# Designing a nanobody against Stage V sporulation protein S

The target is Stage V sporulation protein S, a small bacterial protein associated with spore formation.

Target sequence: MEVLKVSSKSNPNSVAGALAGVLREKGSAEIQAIGAGALNQAVKAVAIARGFVAPSGMDLICIPAFTDVEIDGEERTAIKLIVEPR

Starting nanobody: QLQLVESGGGLVQAGGSLRLSCTASGSAAIMGWFRQGPGKEREFVAYIVVDNGKKYYADSVKGRFTISRDNAKNTLYLQMNSLKSEDTAVYYCAAFVGTGGGGYYVWGKGTRVTVSS

Predicted complex (target, then binder):
């Protein structure tokens, strides 16, 4: 499963395009976001991707979960969004 | 209102090449090509993410088709090489306009490509 890391400065349209590409190639995708700003951009990207892939017959679901990541020796809590067609 | 105008369709023999063009009257987040063959549903062909230039292709056209964009002319291209009879379709230029509400598609009227044996 390919992981897309999103920041508060990420362009949701670009993330949506990348997300759609991963879904077409691998069948599922994961987005990771740390903090509210990044999460906002990640959720927007999923919403955009749903519209983008609809003409291809895909209907995406998004499953949020917590995950821990390590940055510079410190444990940080992130949200992961698991995205897949249903 | 974003408008898309396709051109470049025509009749071509198998193994041949065509280049489709699509001129846009404004900006979009993602631009691409779909096609609809006789008796078939519209299917994805290729798209480009405008702000970073990344390109994505359907498996059926990988290695044969190339999508590109000319920023100065606001024109999207699809170079189609090694054409096969199954590539016969009406080709639609498509733009996906991202919004805070998830976005929407704008479609061109289509340009017909016929590949003969």
């Amino acid at each position: 499963m390919e992981v897309l890391k999103v920041s508060s400065k990420s362009n949701p349209n670009s993330v949506a395009g990348a997300l759609a590409g991963v879904l077409r190639e691998k069948g599922s995708a994961e987005i990771q976001a740390i903090g509210a700003g990044a999460l906002n951009q990640a959720v927007k990207a999923v919403a955009i991707a749903r519209g983008f892939v609809a003409p291809s017959g895909m209907d995406l679901i998004c499953i949020p979960a917590f995950t821990d990541v390590e940055i510079d020796g410190e444990e940080r809590t992130a949200i992961k969004l698991i995205v897949e067609p249903r | 209102q974003l408008q898309l105008v396709e051109s470049g369709g025509g009749l071509v023999q198998a193994g041949g090449s065509l280049r489709l063009s699509c001129t846009a009257s404004g900006s979009a987040a993602i631009m691409g090509w779909f096609r609809q063959g006789p008796g078939k549903e519209r299917e994805f062909v290729a798209y480009i993410v405008v702000d970073n230039g990344k390109k994505y292709y359907a498996d059926s056209v990988k290695g044969r088709f190339t999508i590109s964009r000319d920023n100065a002319k606001n024109t999207l291209y699809l170079q189609m090489n090694s054409l096969k009879s199954e590539d016969t379709a009406v080709y639609y230029c498509a733009a996906f306009v991202g919004t805070g509400g998830g976005g929407y598609y704008v479609w061109g009227k289509g340009t017909r490509v016929t590949v003969s044996s």

The site is mostly helical. One stretch of the target presents Asn13, Ser14, Gly17, Ala18, Ala20, Gly21 and Arg24, with Asn11 in an adjoining loop. Another presents Ile48, Gly51, Phe52, Pro55 and Ser56. Numbering runs sequentially along each chain and follows no antibody scheme.

All structures and outcomes here are computed predictions, and real binding may differ. Each round mutates the working design, meaning the best binder so far.

## 1. Ala29→Ile

Binder Ala29 rests against target Asn13. Applied to the starting nanobody, Ala29→Ile is predicted to favor binding, and it enters the working design.

Isoleucine still meets Asn13, and its larger side chain may cover that residue better. Elsewhere, binder Asp51 loses a hydrogen bond to target Ser14 and binder Phe96 loses contact with target Ile48, so the contacts do not fully explain the gain.

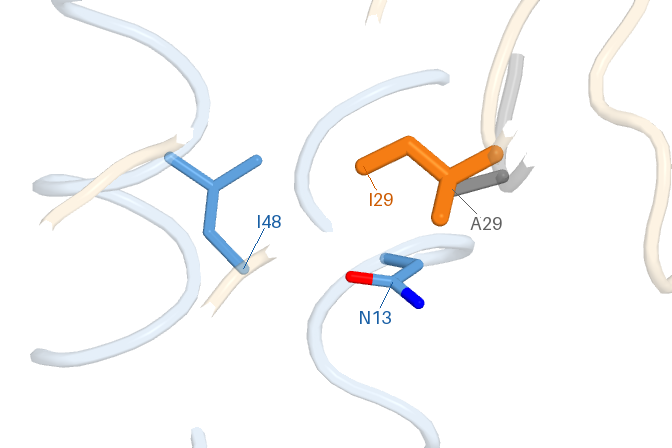
Ala29→Ile near target Asn13 and Ile48, with the old side chain in gray, the new one in orange and target residues in blue. The close-ups each come from a single predicted structure, whose polar contacts are dashed; the discussion ignores those that don't recur across predictions.

## 2. Tyr105→Asp

Binder Tyr105 lies against target Phe52 and Pro55 and hydrogen-bonds to the Phe52 backbone. The predicted consequence of Tyr105→Asp for complex formation is a large loss, and tyrosine stays.

The variant cannot be placed reliably on the target. Aspartate is probably too short to reach the same backbone, and it brings a charge to a nonpolar patch.

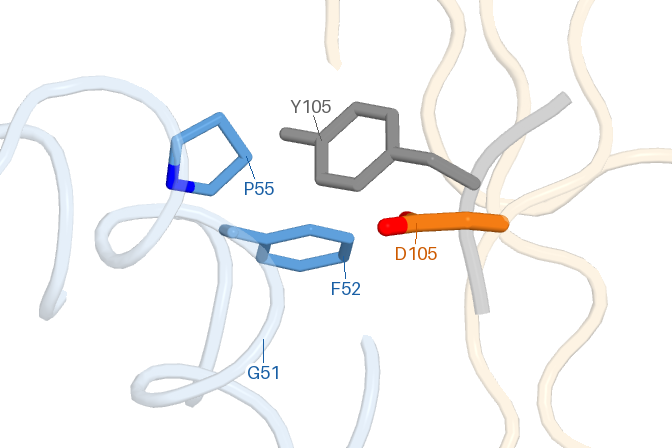
Tyr105→Asp beside target Gly51, Phe52 and Pro55.

## 3. Ile29→Ser + Asp51→Ser + Phe96→Glu

Binder Ile29 touches target Asn13, binder Asp51 hydrogen-bonds to target Asn11, and binder Phe96 covers target Gly51 and Phe52. For predicted binding, replacing all three is highly detrimental, and none of the mutations is kept.

No dependable complex emerges. Burying glutamate where a phenyl ring sat is a plausible cause, though its effect cannot be separated from those of the serines.

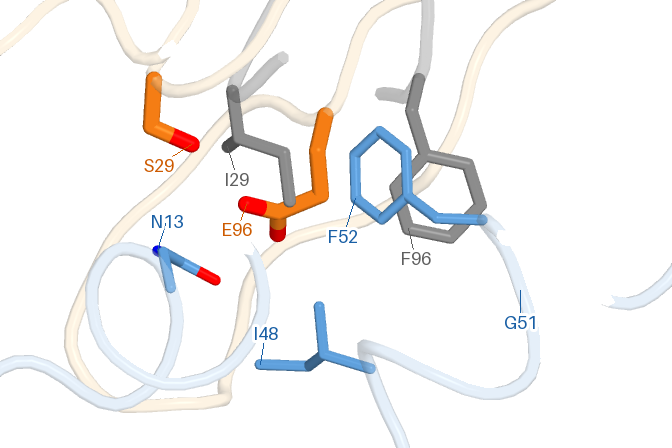
Phe96→Glu and Ile29→Ser with target Asn13, Ile48, Gly51 and Phe52.

## 4. Tyr47→Leu + Tyr56→Gln

Binder Tyr47 hydrogen-bonds to the backbone of target Gly17 and Gly21 and contacts Gly17 and Phe52. Binder Tyr56 lies over target Gly17, Ala18 and Gly21. With both replaced, modelled association is strongly disfavored relative to the working design, which stands.

The binding geometry becomes uncertain. Glycines leave a helix surface flat and its backbone accessible, which likely suits tyrosine rings better than these replacements.

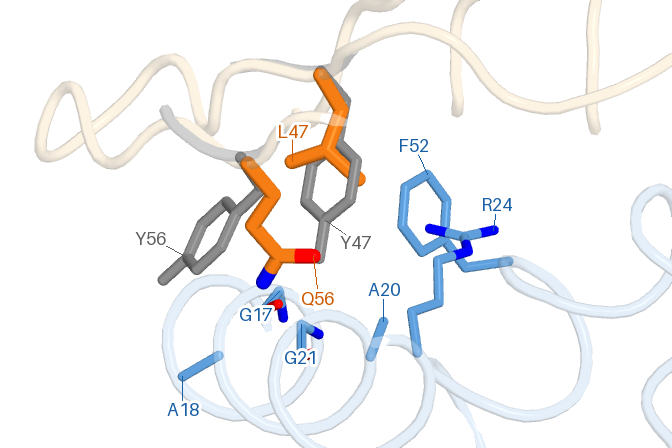
Tyr47→Leu + Tyr56→Gln, overlaid on the earlier pose, with target Gly17, Ala18, Gly21 and Phe52.

## 5. Tyr56→Asp + Tyr105→Arg

Binder Tyr56 covers target Gly17, Ala18 and Gly21, while binder Tyr105 engages target Phe52 and Pro55. Both become charged residues. The computed outcome for binding is a steep decline, and the pair is dropped.

There is no trustworthy pose to inspect. Each stretch of the site loses an aromatic partner, and charged groups are probably costly to strip of water against such surfaces.

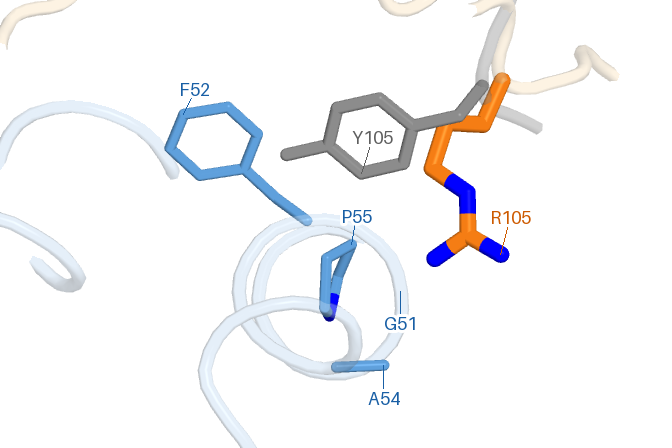
Tyr105→Arg, overlaid on the earlier pose, with target Gly51, Phe52, Ala54 and Pro55.

## 6. Ile29→Glu + Phe96→Pro

Binder Ile29 meets target Asn13, and binder Phe96 sits on target Gly51 and Phe52. The variant's predicted grip loosens sharply, so the working design is unchanged.

Its position on the target is unresolved. Proline removes the aromatic surface and may distort the strand leading into the nanobody's third binding loop, although the glutamate could also contribute.

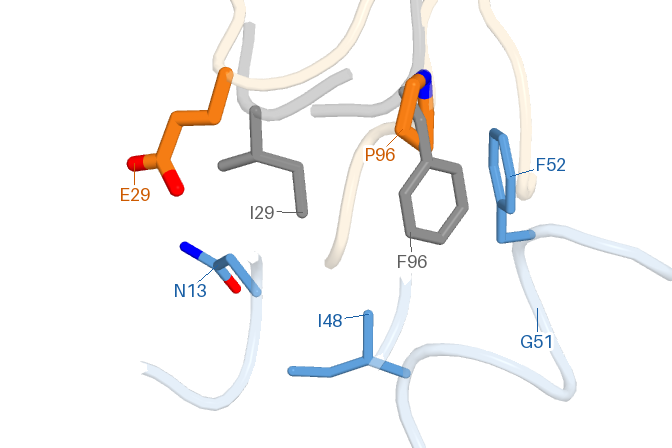
Ile29→Glu + Phe96→Pro, overlaid on the earlier pose, with target Asn13, Ile48, Gly51 and Phe52.

## 7. Ile29→Ala + Gly100→Ala + Gly102→Gln

In the binder, Ile29 contacts target Asn13, Gly100 has no consistent partner, and Gly102 grazes target Ile48. Together the mutations are predicted to disfavor binding and are set aside.

Ala29 still meets Asn13, and the two contacts lost in round 1 return. Binder Ala100 brushes target Lys44, while binder Gln102 holds no lasting contact. The smaller residue at 29 or reduced loop flexibility could be responsible.

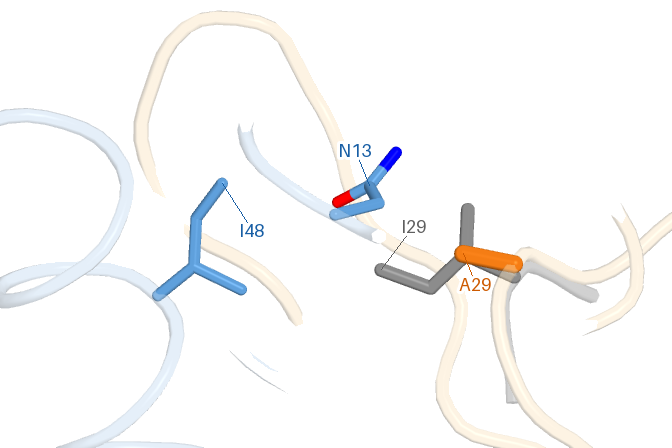
Ile29→Ala near target Asn13 and Ile48.

## 8. Ile30→Phe + Val49→His + Phe96→Ile

Binder Ile30 touches target Phe52, binder Val49 touches target Ser14, and binder Phe96 covers target Gly51 and Phe52. As far as modelled binding goes, this combination is severely detrimental and is discarded.

No reliable arrangement is found. Two larger side chains may crowd the interface, while isoleucine at 96 lacks a flat face to lay over the target's glycine.

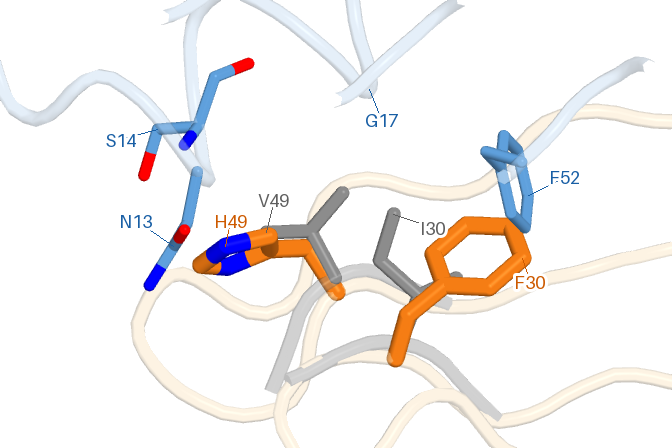
Ile30→Phe and Val49→His, overlaid on the earlier pose, with target Asn13, Ser14, Gly17 and Phe52.

## 9. Lys55→Thr + Phe96→Tyr + Gly98→Ile

Binder Lys55 and Gly98 have no regular target contacts, and binder Phe96 rests on target Gly51 and Phe52. The variant's predicted association is favored over that of the working design, and all three mutations carry forward.

Tyr96 keeps the ring's contacts, adds target Ile48, and hydrogen-bonds to the backbone of Ile48 and Phe52. Ile98 also leans on Ile48, while Thr55 finds no steady partner. The added hydroxyl and nonpolar surface are the likely contributors, though neither is tested alone.

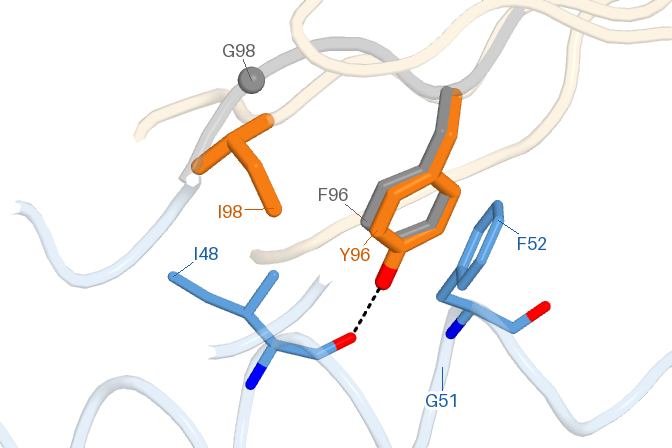
Phe96→Tyr and Gly98→Ile with target Ile48, Gly51 and Phe52.

## 10. Ala28→Val + Tyr96→Phe

Binder Ala28 makes no sustained contact, whereas binder Tyr96 covers target Ile48, Gly51 and Phe52 and bonds to the backbone there. With both changed, the expected outcome for binding is a decline, and neither is retained.

Phe96 keeps Gly51 and Phe52 but loses the hydrogen bonds and the Ile48 contact. Val28 remains without a partner, which points to the missing hydroxyl as the likelier cause.

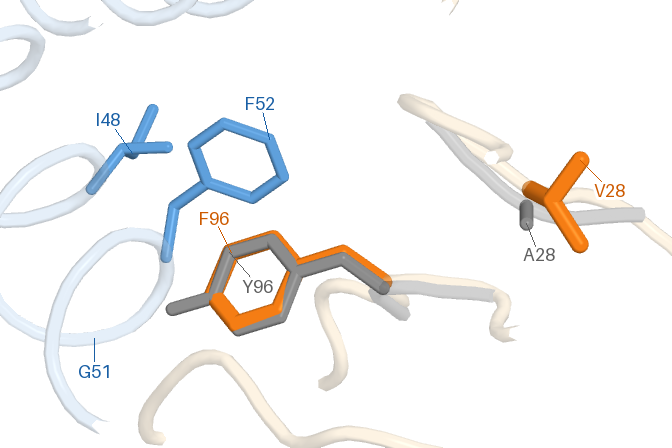
Ala28→Val + Tyr96→Phe with target Ile48, Gly51 and Phe52.

## 11. Tyr56→His

Binder Tyr56 spans target Gly17, Ala18 and Gly21. With histidine here, the modelled grip loosens, so tyrosine remains.

His56 reaches only Gly21, and binder Val49 loses contact with target Ser14. The smaller, more polar ring apparently covers this flat helix face less well.

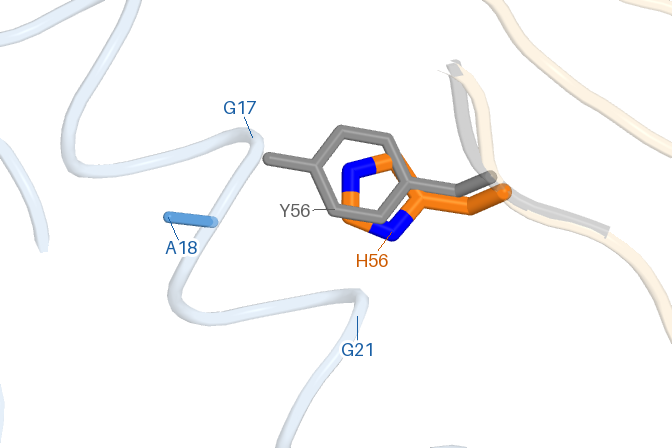
Tyr56→His over target Gly17, Ala18 and Gly21.

## 12. Ile29→Gln + Tyr105→Phe

Binder Ile29 touches target Asn13, and binder Tyr105 contacts target Phe52 and Pro55 while bonding to the Phe52 backbone. Applied to the working design, the pair is predicted to disfavor binding strongly and is rejected.

Both new side chains keep the same neighbors, but Phe105 cannot form the hydrogen bond. This suggests that the hydroxyl matters, although Gln29 may share the cost.

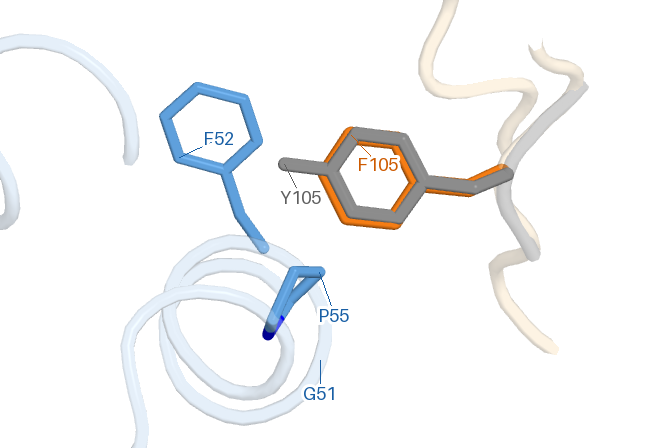
Tyr105→Phe beside target Gly51, Phe52 and Pro55.

## 13. Tyr47→Thr + Ile98→Phe

Binder Tyr47 bonds to the target backbone at Gly17 and Gly21 and also touches target Phe52, while binder Ile98 leans on target Ile48. For computed binding, these mutations are very detrimental, and both original residues stay.

The complex no longer settles into a credible pose. Threonine is probably too short to bridge the two stretches of the site, and phenylalanine may fit poorly at 98.

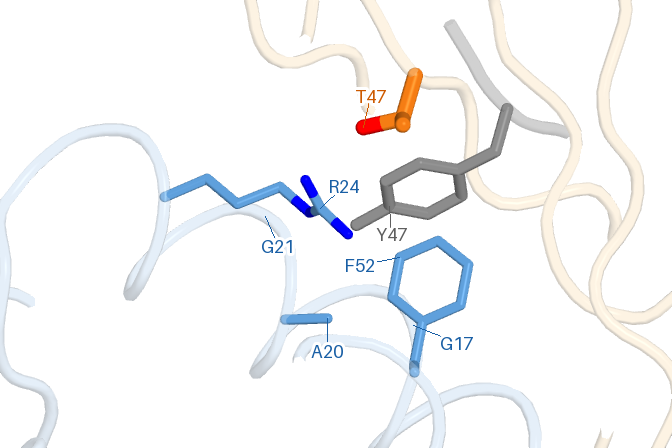
Tyr47→Thr with target Gly17, Ala20, Gly21, Arg24 and Phe52.

## 14. Tyr47→Arg + Val49→Tyr

Binder Tyr47 links target Gly17, Gly21 and Phe52, and binder Val49 sits by target Ser14. Association of this variant is predicted to be heavily disfavored, leaving the working design as it is.

Its contacts cannot be assigned with confidence. Arginine can donate hydrogen bonds, but its flexible, charged chain is likely a poor substitute for a rigid ring. Tyr49 may add crowding.

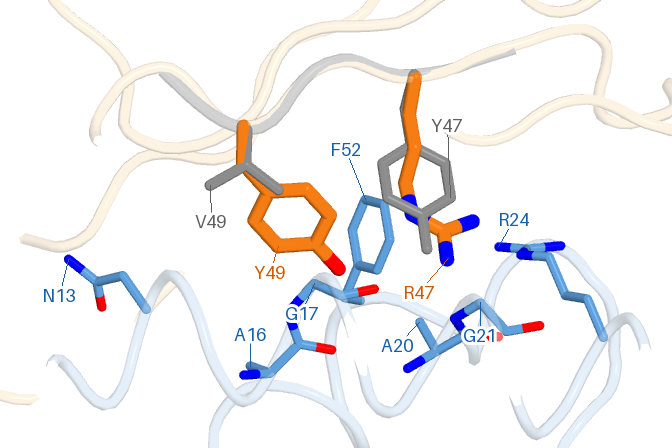
Tyr47→Arg + Val49→Tyr, overlaid on the earlier pose, with target Asn13, Gly17, Gly21, Arg24 and Phe52.

## 15. Tyr96→Met + Tyr105→Leu

Binder Tyr96 and Tyr105 together cover target Ile48, Gly51, Phe52 and Pro55, and both bond to the target backbone. Each gives way to a nonpolar side chain. The predicted outcome for binding is a decline, and the tyrosines are kept.

Met96 and Leu105 touch the same residues without the hydrogen bonds. Nonpolar bulk seems enough to preserve the pose but not to match the tyrosines.

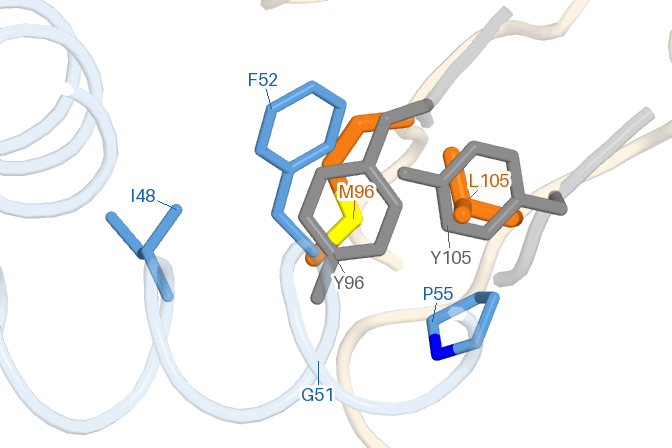
Tyr96→Met + Tyr105→Leu with target Ile48, Gly51, Phe52 and Pro55.

## 16. Ile29→Ala + Asn52→Asp

Binder Ile29 rests on target Asn13, and binder Asn52 hydrogen-bonds to target Ser14. The variant's computed grip tightens, and both mutations join the working design.

Ala29 only skims Asn13, Asp52 keeps the bond to Ser14, and binder Val49 loses its contact with that serine. A carboxylate may accept the hydrogen bond more strongly than an amide, but the contacts alone do not account for the gain, and Asp52 is not tested separately.

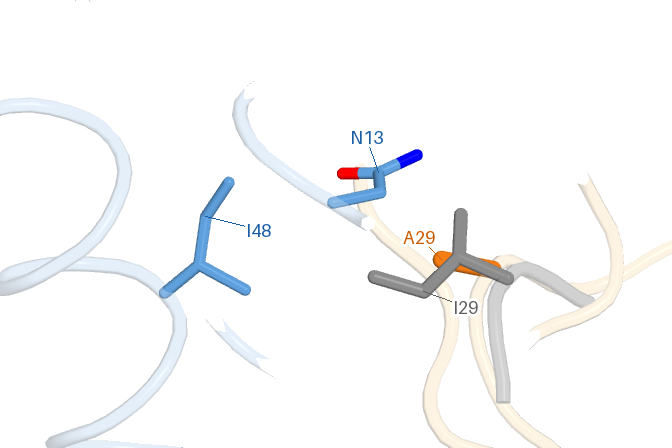
Ile29→Ala with target Asn13 and Ile48.

## 17. Tyr47→Phe + Tyr96→Asn

Binder Tyr47 bonds to the backbone of target Gly17 and Gly21. Binder Tyr96 covers target Ile48, Gly51 and Phe52, though its hydrogen bonds are not seen in the current working design. This pair is predicted to disfavor binding greatly and is not adopted.

No convincing complex results. Phe47 lacks the bonding hydroxyl and Asn96 lacks the ring, and either loss could undermine the interface.

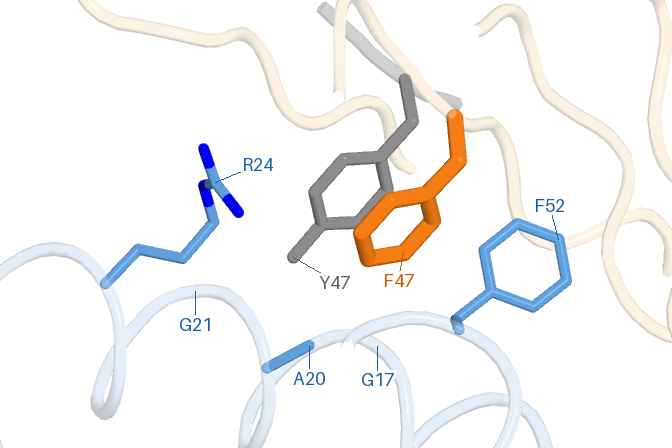
Tyr47→Phe with target Gly17, Ala20, Gly21, Arg24 and Phe52.

## 18. Ala29→Ile + Gly103→Pro

Binder Ala29 lightly touches target Asn13, and binder Gly103 has no stable partner. As far as predicted binding goes, the pair is roughly neutral, and the working design stands.

Ile29 restores fuller contact with Asn13, while Pro103 gains none. The benefit seen in round 1 may depend on the surrounding residues, or the proline may offset it.

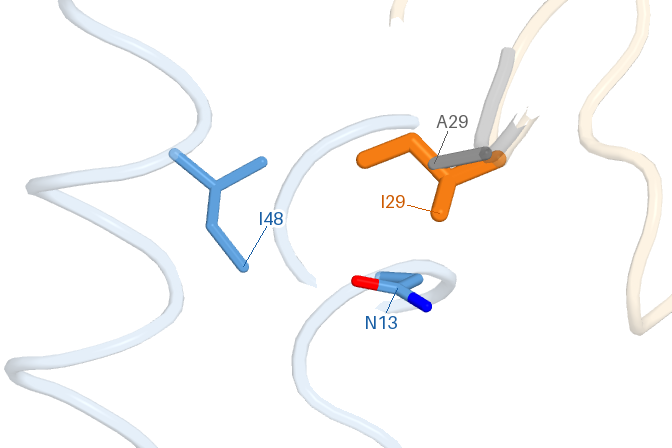
Ala29→Ile with target Asn13 and Ile48.

## 19. Asp52→Ser + Tyr105→Trp

Binder Asp52 hydrogen-bonds to target Ser14, and binder Tyr105 lies on target Phe52 and Pro55, bonding to the Phe52 backbone. Modelled association of the variant is strongly disfavored, and neither mutation is kept.

Trp105 retains the packing and bonds to the backbone of target Gly51 and Phe52. However, Ser52 only grazes Ser14, and binder Asp51 loses a hydrogen bond it has by now formed with target Asn13. The weakened polar contacts may explain the result, though a cost from tryptophan's bulk cannot be excluded.

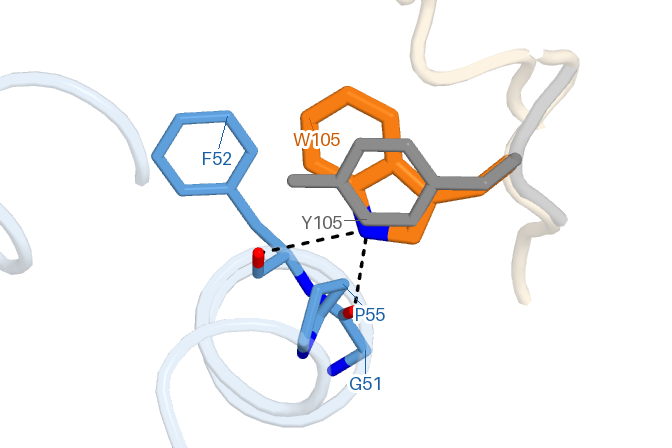
Tyr105→Trp beside target Gly51, Phe52 and Pro55.

## The final design

The best design overall comes from round 16 and is predicted to bind far better than the starting nanobody, with a confidently modelled interface. It carries Asn52→Asp + Lys55→Thr + Phe96→Tyr + Gly98→Ile, and position 29 is back to alanine.

Final sequence: QLQLVESGGGLVQAGGSLRLSCTASGSAAIMGWFRQGPGKEREFVAYIVVDDGKTYYADSVKGRFTISRDNAKNTLYLQMNSLKSEDTAVYYCAAYVITGGGGYYVWGKGTRVTVSS

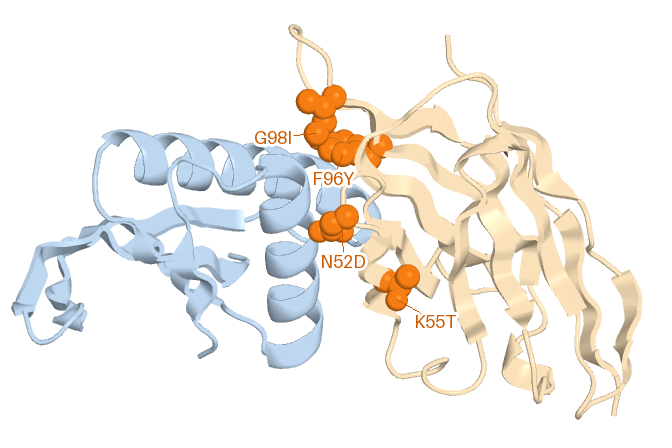
The final complex, with the target in pale blue, the binder in pale orange and side chains that differ from the start as orange spheres.

## What this target wants from a binder

The predictions favor tyrosines laid against the target's glycine-bearing helices, where a ring can lie close and a hydroxyl can reach the backbone. Binder Tyr47 bridges target Gly17, Gly21 and Phe52, and binder Tyr56 covers target Gly17 and Ala18. Binder Tyr96 and Tyr105 share the target patch of Ile48, Gly51, Phe52 and Pro55. Single mutations support tyrosine at 56 and 105, while the evidence at 47 and 96 comes from combinations.

Around these, the favored design places nonpolar side chains: binder Ile98 on target Ile48, Ile30 on target Phe52, Phe34 and Trp107 on target Pro55, and Phe44 on target Arg24, the last three untested by mutation. At the polar edge, binder Asp51 and Asp52 supply hydrogen-bond partners for target Asn11, Asn13 and Ser14. Binder position 29 accommodates alanine or isoleucine.

The predictions argue against putting charged or shorter side chains in place of the four tyrosines, and against removing the hydroxyl at 47, 96 or 105. Bulkier rings at binder positions 30, 49 and 98 also warrant caution, though they appear only alongside other mutations.